Mutating a minibinder against a BP74 N-terminal domain-containing protein

Target, a BP74 N-terminal domain-containing protein from Chitinophagaceae: MLKSFCVAFLLLLAFSCKKDNDPTPVHYRYYEVGMHRNSEEPGWKWQDTTFVVAVADSNTTLIAEINAQLQLPIAQRNKFVTGTLVAGDGGYNRNVSHRFKWHLKEDDWNLVQATIELSDGLPYTDVDVNNSYWMEKVKRFSPWSSYIKKEITP

Starting 64-residue minibinder: MEINAKKNVPEDIKKKIIEKFEELIKQGEDIEINTPDMRLKIDPKDGIALLELKNSEAIAEFLK

The two are predicted to dock like this:
Amino acid sequence: MLKSFCVAFLLLLAFSCKKDNDPTPVHYRYYEVGMHRNSEEPGWKWQDTTFVVAVADSNTTLIAEINAQLQLPIAQRNKFVTGTLVAGDGGYNRNVSHRFKWHLKEDDWNLVQATIELSDGLPYTDVDVNNSYWMEKVKRFSPWSSYIKKEITP
Amino acid sequence: MEINAKKNVPEDIKKKIIEKFEELIKQGEDIEINTPDMRLKIDPKDGIALLELKNSEAIAEFLK
């Protein structure tokens, strides 16, 4: 009698947690982020030209904003990428053969109309090269000249 | 100081954003605001100054 009640109670707890712990994997969409800056400027490296971001399929608001940008010619894309830094490439953040030492937290990055960041914010030259400072102190990456470039499969 | 405001912000508004942001930096105090539409962080000790404004409403609020 008591053992049967405990089993039913445990099953009820499992049902109560199912939504929060759904075994269905989170499906991500991946986007290459470009930079409007002139690649001939001093201090640019080829690794600084793009990086990759991910967003869950369930984030319909951000995906709609991304799609609105993708409908524009690249020169007219007018929203910046900004987000919280996490260590490691997340399994997807690379530019060709270069794997970054960071990625943007998948549920904590956005497209914004205006941004200011003192350190110029280059993905390789700043964030990879000075990784400890960016991870431990700055913690947020708001690269000026950034734009959503295209959807990719990593 | 680099300002990452895209072309879709009028020049007079861009100038006001820069002036206010520089004024906040000159105050020398720690500031941290994090709302859905605005992020502002100034930490002079660590050389941090950043501003993120989601949309026109956030820009107007920042300039108040």
């Amino acid at each position: 009698m008591l053992k049967s009640f405990c089993v039913a109670f445990l099953l009820l707890l499992a049902f109560s947690c199912k939504k929060d712990n759904d075994p269905t994997p989170v499906h991500y969409r991946y986007y290459e982020v470009g930079m409007h800056r002139n690649s001939e400027e001093p201090g640019w490296k080829w690794q600084d030209t793009t990086f990759v971001v991910a967003v869950a399929d369930s984030n319909t608001t951000l995906i709609a904003e991304i799609n609105a940008q993708l409908q524009l010619p690249i020169a007219q894309r007018n929203k910046f990428v900004t987000g919280t830094l996490v260590a490691g490439d997340g399994g997807y953040n690379r530019n060709v053969s270069h794997r970054f030492k960071w990625h943007l937290k998948e549920d904590d990055w956005n497209l914004v109309q205006a941004t200011i960041e003192l350190s110029d914010g280059l993905p390789y030259t700043d964030v990879d090269v000075n990784n400890s400072y960016w991870m431990e102190k700055v913690k947020r990456f708001s690269p000026w000249s950034s734009y959503i470039k295209k959807e990719i499969t990593p | 100081m680099e300002i990452n405001a895209k072309k879709n912000v009028p020049e007079d508004i861009k100038k006001k954003i820069i002036e206010k942001f520089e004024e906040l930096i000159k105050q020398g105090e720690d500031i941290e605001i994090n709302t859905p539409d605005m992020r502002l962080k100034i930490d002079p000790k660590d050389g941090i100054a950043l501003l993120e404004l989601k949309n026109s409403e956030a820009i107007a609020e920042f300039l108040k």

The site centered on the target strand from Asn110 to Glu117, with hydrophobic Phe80, Ile116, Leu118 and Trp144 and basic Lys137 and Arg140 on or around it. Below, residues numbered above 64 are the target's, and the rest are the binder's unless stated. All structures, and every judgment of whether binding rose or fell, came from computation rather than measurement.

Trial 1 put tryptophan in place of Lys6, which touched the target's Asn78 and Phe80, and tyrosine in place of Glu52, which hydrogen-bonded to Thr82 and Ser142 and formed a salt bridge with Arg140. Incorporating them was predicted to reduce affinity greatly. No reliable pose emerged, perhaps partly because tyrosine could not balance the charge of Arg140.

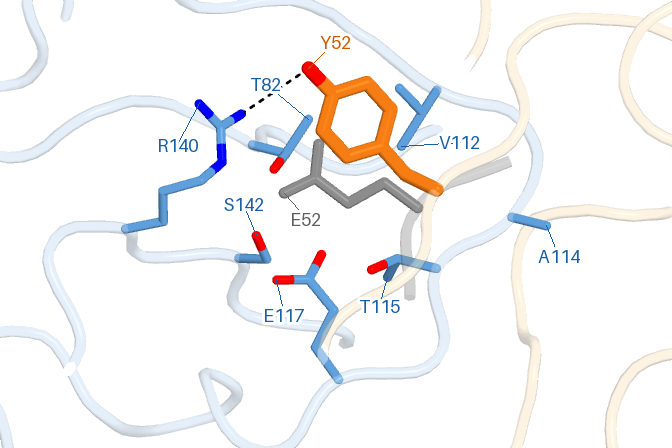
Tyrosine (orange) in place of Glu52 (gray), with target residues in blue, including Thr82, Arg140 and Ser142. Dashes in these pictures mark polar contacts in a single prediction; some don't hold up in repeat predictions, and the text doesn't count them.

Trial 2, again from the starting design, put isoleucine in place of Lys7, which had no steady contact, and valine in place of Ile48, which lay against Lys137 and Val138. The modelled interaction was strengthened, making this the best design so far. Val48 kept both partners, while Ile7 met Ala114, plausibly adding useful hydrophobic contact.

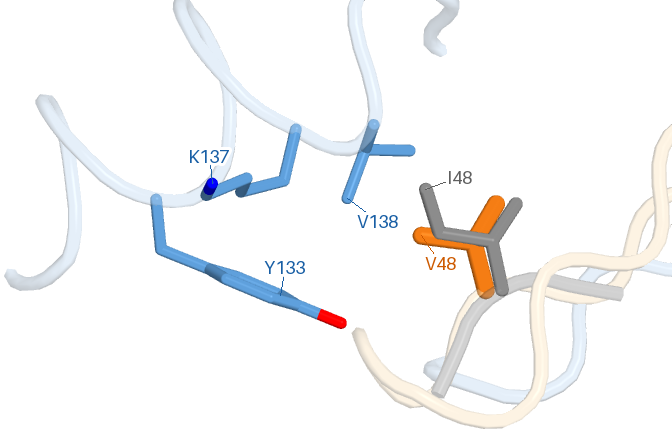
Valine in place of Ile48, with target Tyr133, Lys137 and Val138.

Trial 3 put alanine in place of Ile7, which touched Ala114, and aspartate in place of Gly47, whose backbone hydrogen-bonded to Tyr133. Predicted affinity increased, and both mutations were carried forward. Those contacts persisted, and new backbone bonds joined Asn4 to Glu117 and Lys6 to Thr115, although one between Ala49 and Leu118 disappeared. The smaller alanine may have let its strand settle against the target's.

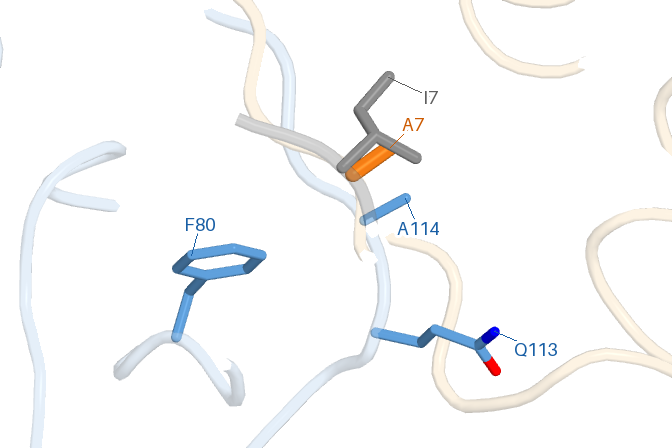
Alanine in place of Ile7, with target Phe80, Gln113 and Ala114.

Trial 4 put serine in place of Ala49, which rested on Leu118, and tyrosine in place of Leu51, which lay against Ile116. The binder's predicted hold was far weaker, and the pair was dropped. Tyr51 kept its backbone bonds and spread onto Ala114 and Thr115, while Ser49 stayed on Leu118. Extra bulk and polarity probably suited this hydrophobic patch poorly.

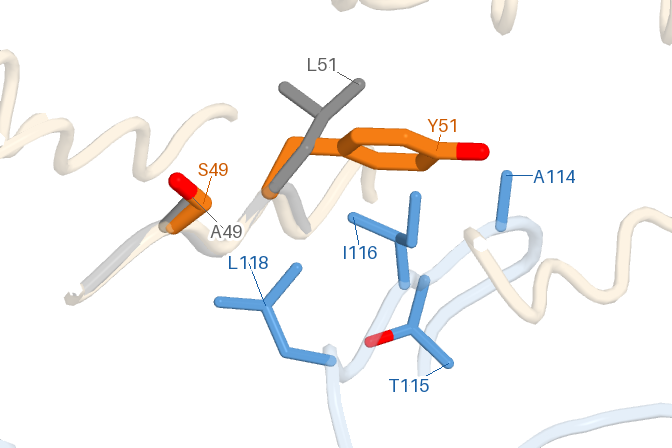
Tyrosine in place of Leu51 and serine in place of Ala49, with target Ala114, Thr115, Ile116 and Leu118.

Trial 5 put leucine in place of Ile17, which grazed Ile116; glutamate in place of Asn34, which had no steady contact; and tyrosine in place of Lys41, which hydrogen-bonded to the backbone of Lys137. Incorporating them was predicted to boost affinity, giving a new best design so far. Leu17 brushed Ala114 and Ile116, and the other two made no lasting contact, which explained little. A new salt bridge between Lys6 and Asp120 suggested an indirect benefit.

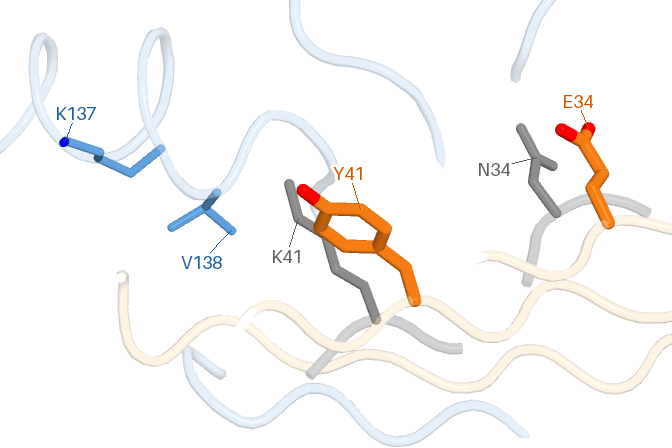
Tyrosine in place of Lys41 and glutamate in place of Asn34, with target Lys137 and Val138.

Trial 6 put valine in place of Ile18, serine in place of Phe21 and alanine in place of Leu51. All three originals touched Ile116, Ile18 only lightly. The computed interaction was weakened, and the variant was discarded. Val18 lost contact and Ser21 scarcely reached Ile116, though Ala51 and now Phe62 touched it. The smaller side chains likely buried Ile116 less well.

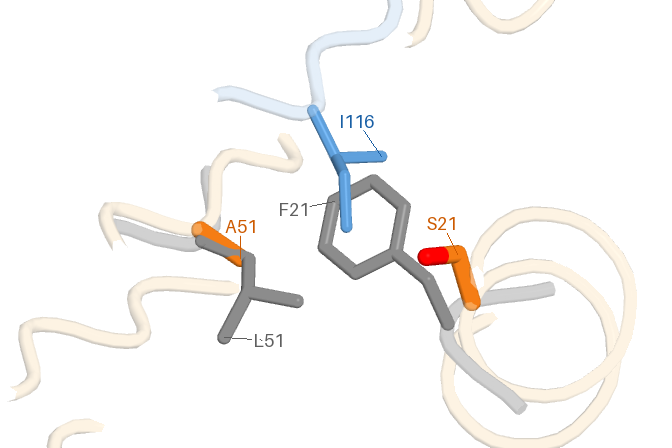
Alanine in place of Leu51 and serine in place of Phe21, with target Ile116.

Trial 7 put glutamate in place of both Ala49, which met Leu118 through packing and a backbone bond, and Ser56, whose backbone bonded to Gln113. Predicted affinity fell far below that of the best design so far. Glu56 added contact with Gln113, but Glu49 lost its backbone bond. Holding a charge against hydrophobic Leu118 was probably costly.

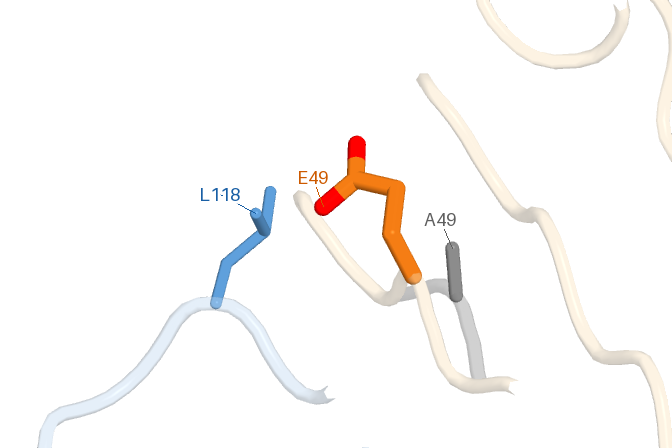
Glutamate in place of Ala49, with target Leu118.

Trial 8 put tyrosine in place of Ala7, which sat against Ala114, and serine in place of Asn55, which grazed Gln113. The modelled hold was much weaker, and neither was kept. Ser55 still grazed Gln113, Tyr7 extended to Ile116, and Lys6 lost its salt bridge. The large ring may have disturbed the strand's seating.

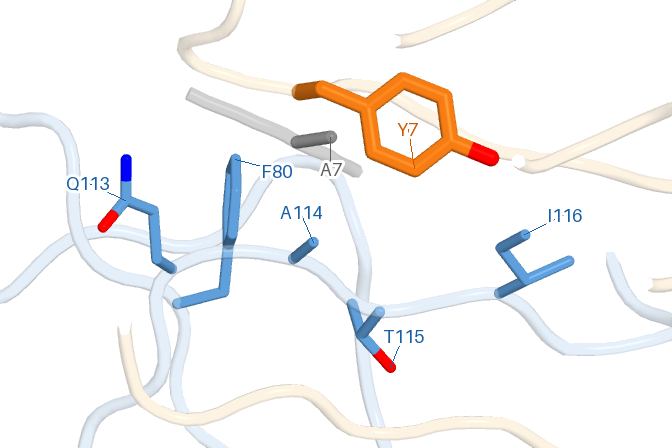
Tyrosine in place of Ala7, with target Phe80 and Gln113 through Ile116.

Trial 9 put glutamine in place of both Glu52, the partner of Thr82 and Arg140, and Leu53, whose backbone paired with Gln113 and Ala114. This was predicted to reduce affinity sharply and was rejected. No dependable pose was found. Glutamine resembles glutamate without its charge, so a lost salt bridge was a plausible cause, though replacing hydrophobic Leu53 could also have mattered.

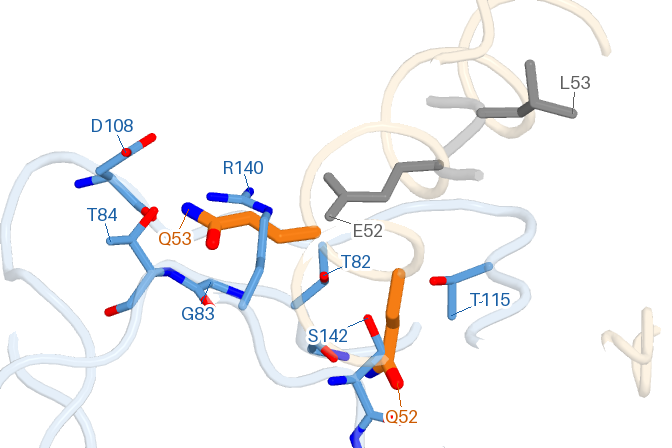
Glutamine in place of Glu52 and Leu53, laid onto the earlier pose, with target residues including Thr82, Arg140 and Ser142.

Trial 10 put leucine in place of Ala7 and phenylalanine in place of Leu53, which met Ala114 through packing and backbone bonding, respectively. The predicted interaction was greatly weakened, and both were dropped. Leu7 reached Ile116 and Phe53 pressed on Ala114, while Ile59 left Gln113. Crowding around Ala114 seemed a likely reason.

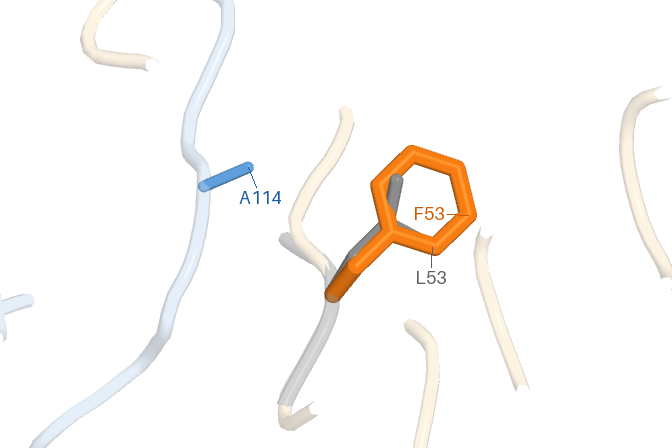
Phenylalanine in place of Leu53, with target Ala114.

Trial 11 put glutamate in place of Gln27, which had no steady contact, and glycine in place of Asp47, which now skimmed Leu118, Ser119 and Tyr133. Computed affinity decreased, so the best design so far stood. Gly47 made a backbone bond to Tyr133, but Asp120 lost Lys6 and had the like-charged Glu2 nearby. Together with trial 3, this hinted that Asp47 helped, though it was never changed alone.

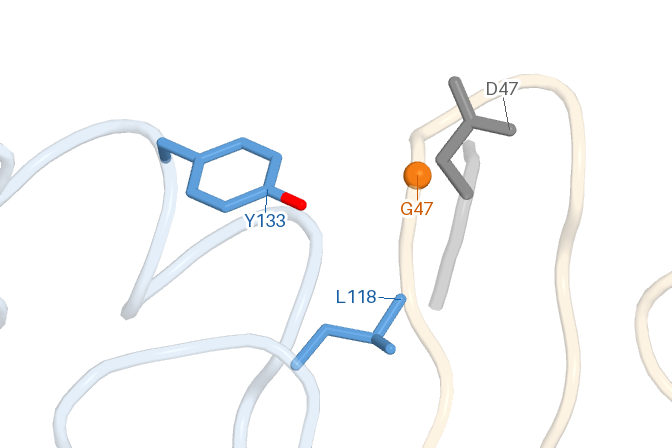
Glycine in place of Asp47, with target Leu118 and Tyr133.

Trial 12 put lysine in place of both Asn4, which lightly touched Thr115 through Glu117 and Asp120, and Glu29, which lacked steady contact. The predicted hold was weaker, and the pair was set aside. Lys4 made a backbone bond with Glu117 and a salt bridge with Asp120, while Lys6 lost its own bridge. The two lysines may have competed for one carboxylate.

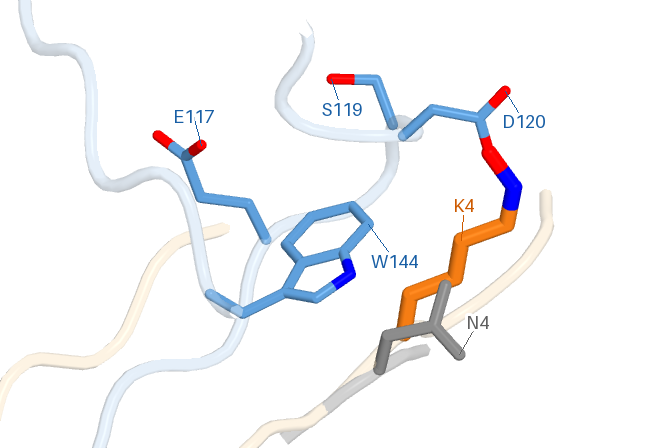
Lysine in place of Asn4, with target Glu117, Ser119, Asp120 and Trp144.

Trial 13 put aspartate in place of Asn4, near Asp120, and arginine in place of both Phe21, which rested on Ile116, and Asn55, which brushed Gln113. Incorporating them was predicted to reduce affinity greatly, and none was kept. Without a reliable pose, repulsion from Asp120 and a charge beside Ile116 remained only possible explanations.

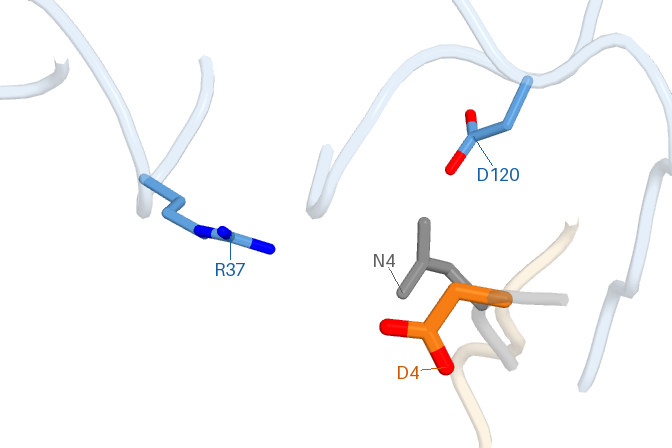
Aspartate in place of Asn4, laid onto the earlier pose, with target Arg37 and Asp120.

Trial 14 put tyrosine in place of Lys6, which lay across Phe80 and Trp144 and bonded to Asp120 and the Ser142 backbone, and aspartate in place of Arg39, which bridged to Asp108 beside Arg140. The modelled interaction was greatly weakened, and both were discarded. Tyr6 kept the aromatic contacts and hydrogen-bonded to the target's Arg37, while Asp39 paired with Arg140. These gains apparently did not repay the lost bridges to Asp120 and Asp108.

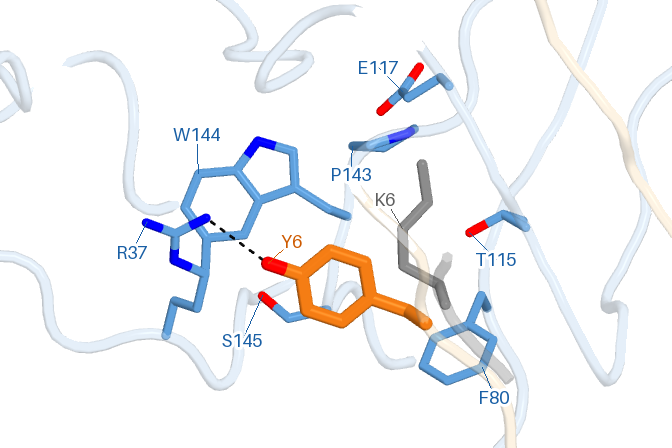
Tyrosine in place of Lys6, with target residues including Arg37, Phe80 and Trp144.

Trial 15 put arginine in place of Lys6, the partner of Phe80, Trp144 and Asp120; leucine in place of Phe21, on Ile116; and lysine in place of Arg39, by Asp108 and Arg140. Predicted affinity decreased, and none was carried forward. Leu21 still touched Ile116, but Arg6 kept only Trp144, and Lys39 stayed near Arg140 without bridging to Asp108. Side-chain shape thus seemed to matter alongside charge.

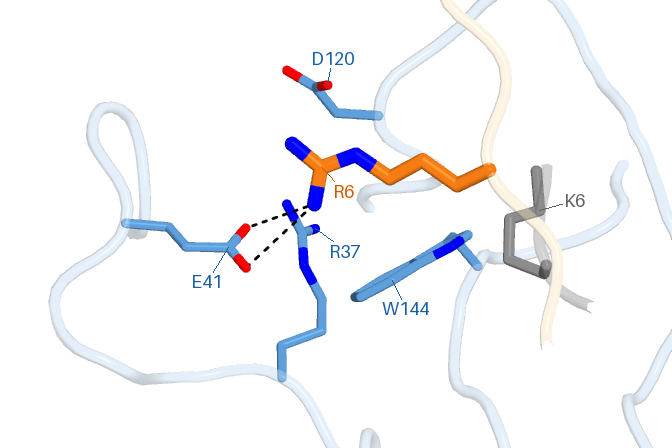
Arginine in place of Lys6, with the old binder laid onto the new pose, beside the target's Arg37, Glu41, Asp120 and Trp144.

Trial 16 put methionine in place of Asn4, which grazed Glu117 and Asp120, and glutamate in place of both Asp46, which bridged to Lys137, and Val48, which touched Lys137 and Val138. The predicted hold was far weaker, and the variant was dropped. Met4 engaged Glu117 and Asp120, but Glu46 lost the bridge and Glu48 left both partners. Loosening around Lys137 probably contributed.

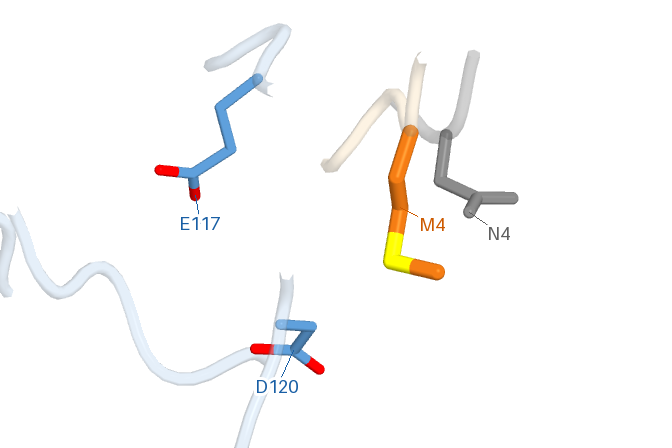
Methionine in place of Asn4, with the old binder laid onto the new pose, beside target Glu117 and Asp120.

The overall best design came from trial 5 and was predicted to bind far better than the start. It carried Ala7, Leu17, Glu34, Tyr41, Asp47 and Val48, none tested alone.

Final sequence: MEINAKANVPEDIKKKLIEKFEELIKQGEDIEIETPDMRLYIDPKDDVALLELKNSEAIAEFLK

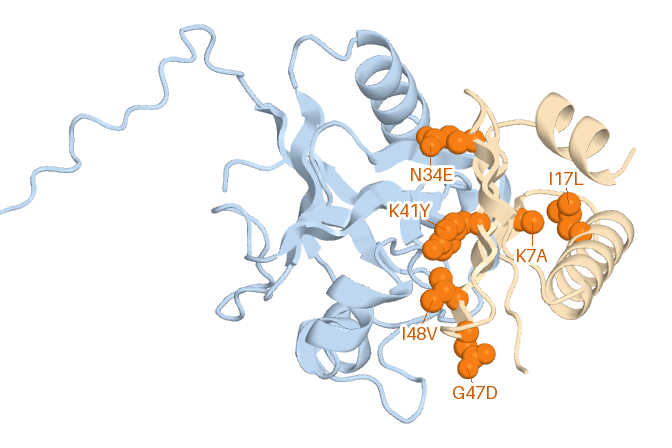
The final complex, with the target pale blue, the binder pale orange and side chains that differ from the start as orange spheres.

The predictions favored a binder that paired its backbone with the target's Gln113 to Leu118 stretch, through positions 6, 8, 49, 51, 53 and 54. They favored small alanines at 7 and 49, hydrophobic Phe21 and Leu51 over Ile116, leucine at 53, and compact Val48 against Lys137 and Val138. Around this core, the preferred design matched charges: the binder's Lys6, Arg39, Asp46, Glu52 and Lys54 met the target's Asp120, Asp108, Lys137, Arg140 and Glu65, respectively, although Lys54 was never varied. As far as combined mutations could show, the things to avoid were bulk beside Ala114, polar or charged side chains against Ile116 and Leu118, and replacements that broke an existing salt bridge, even when they kept the charge.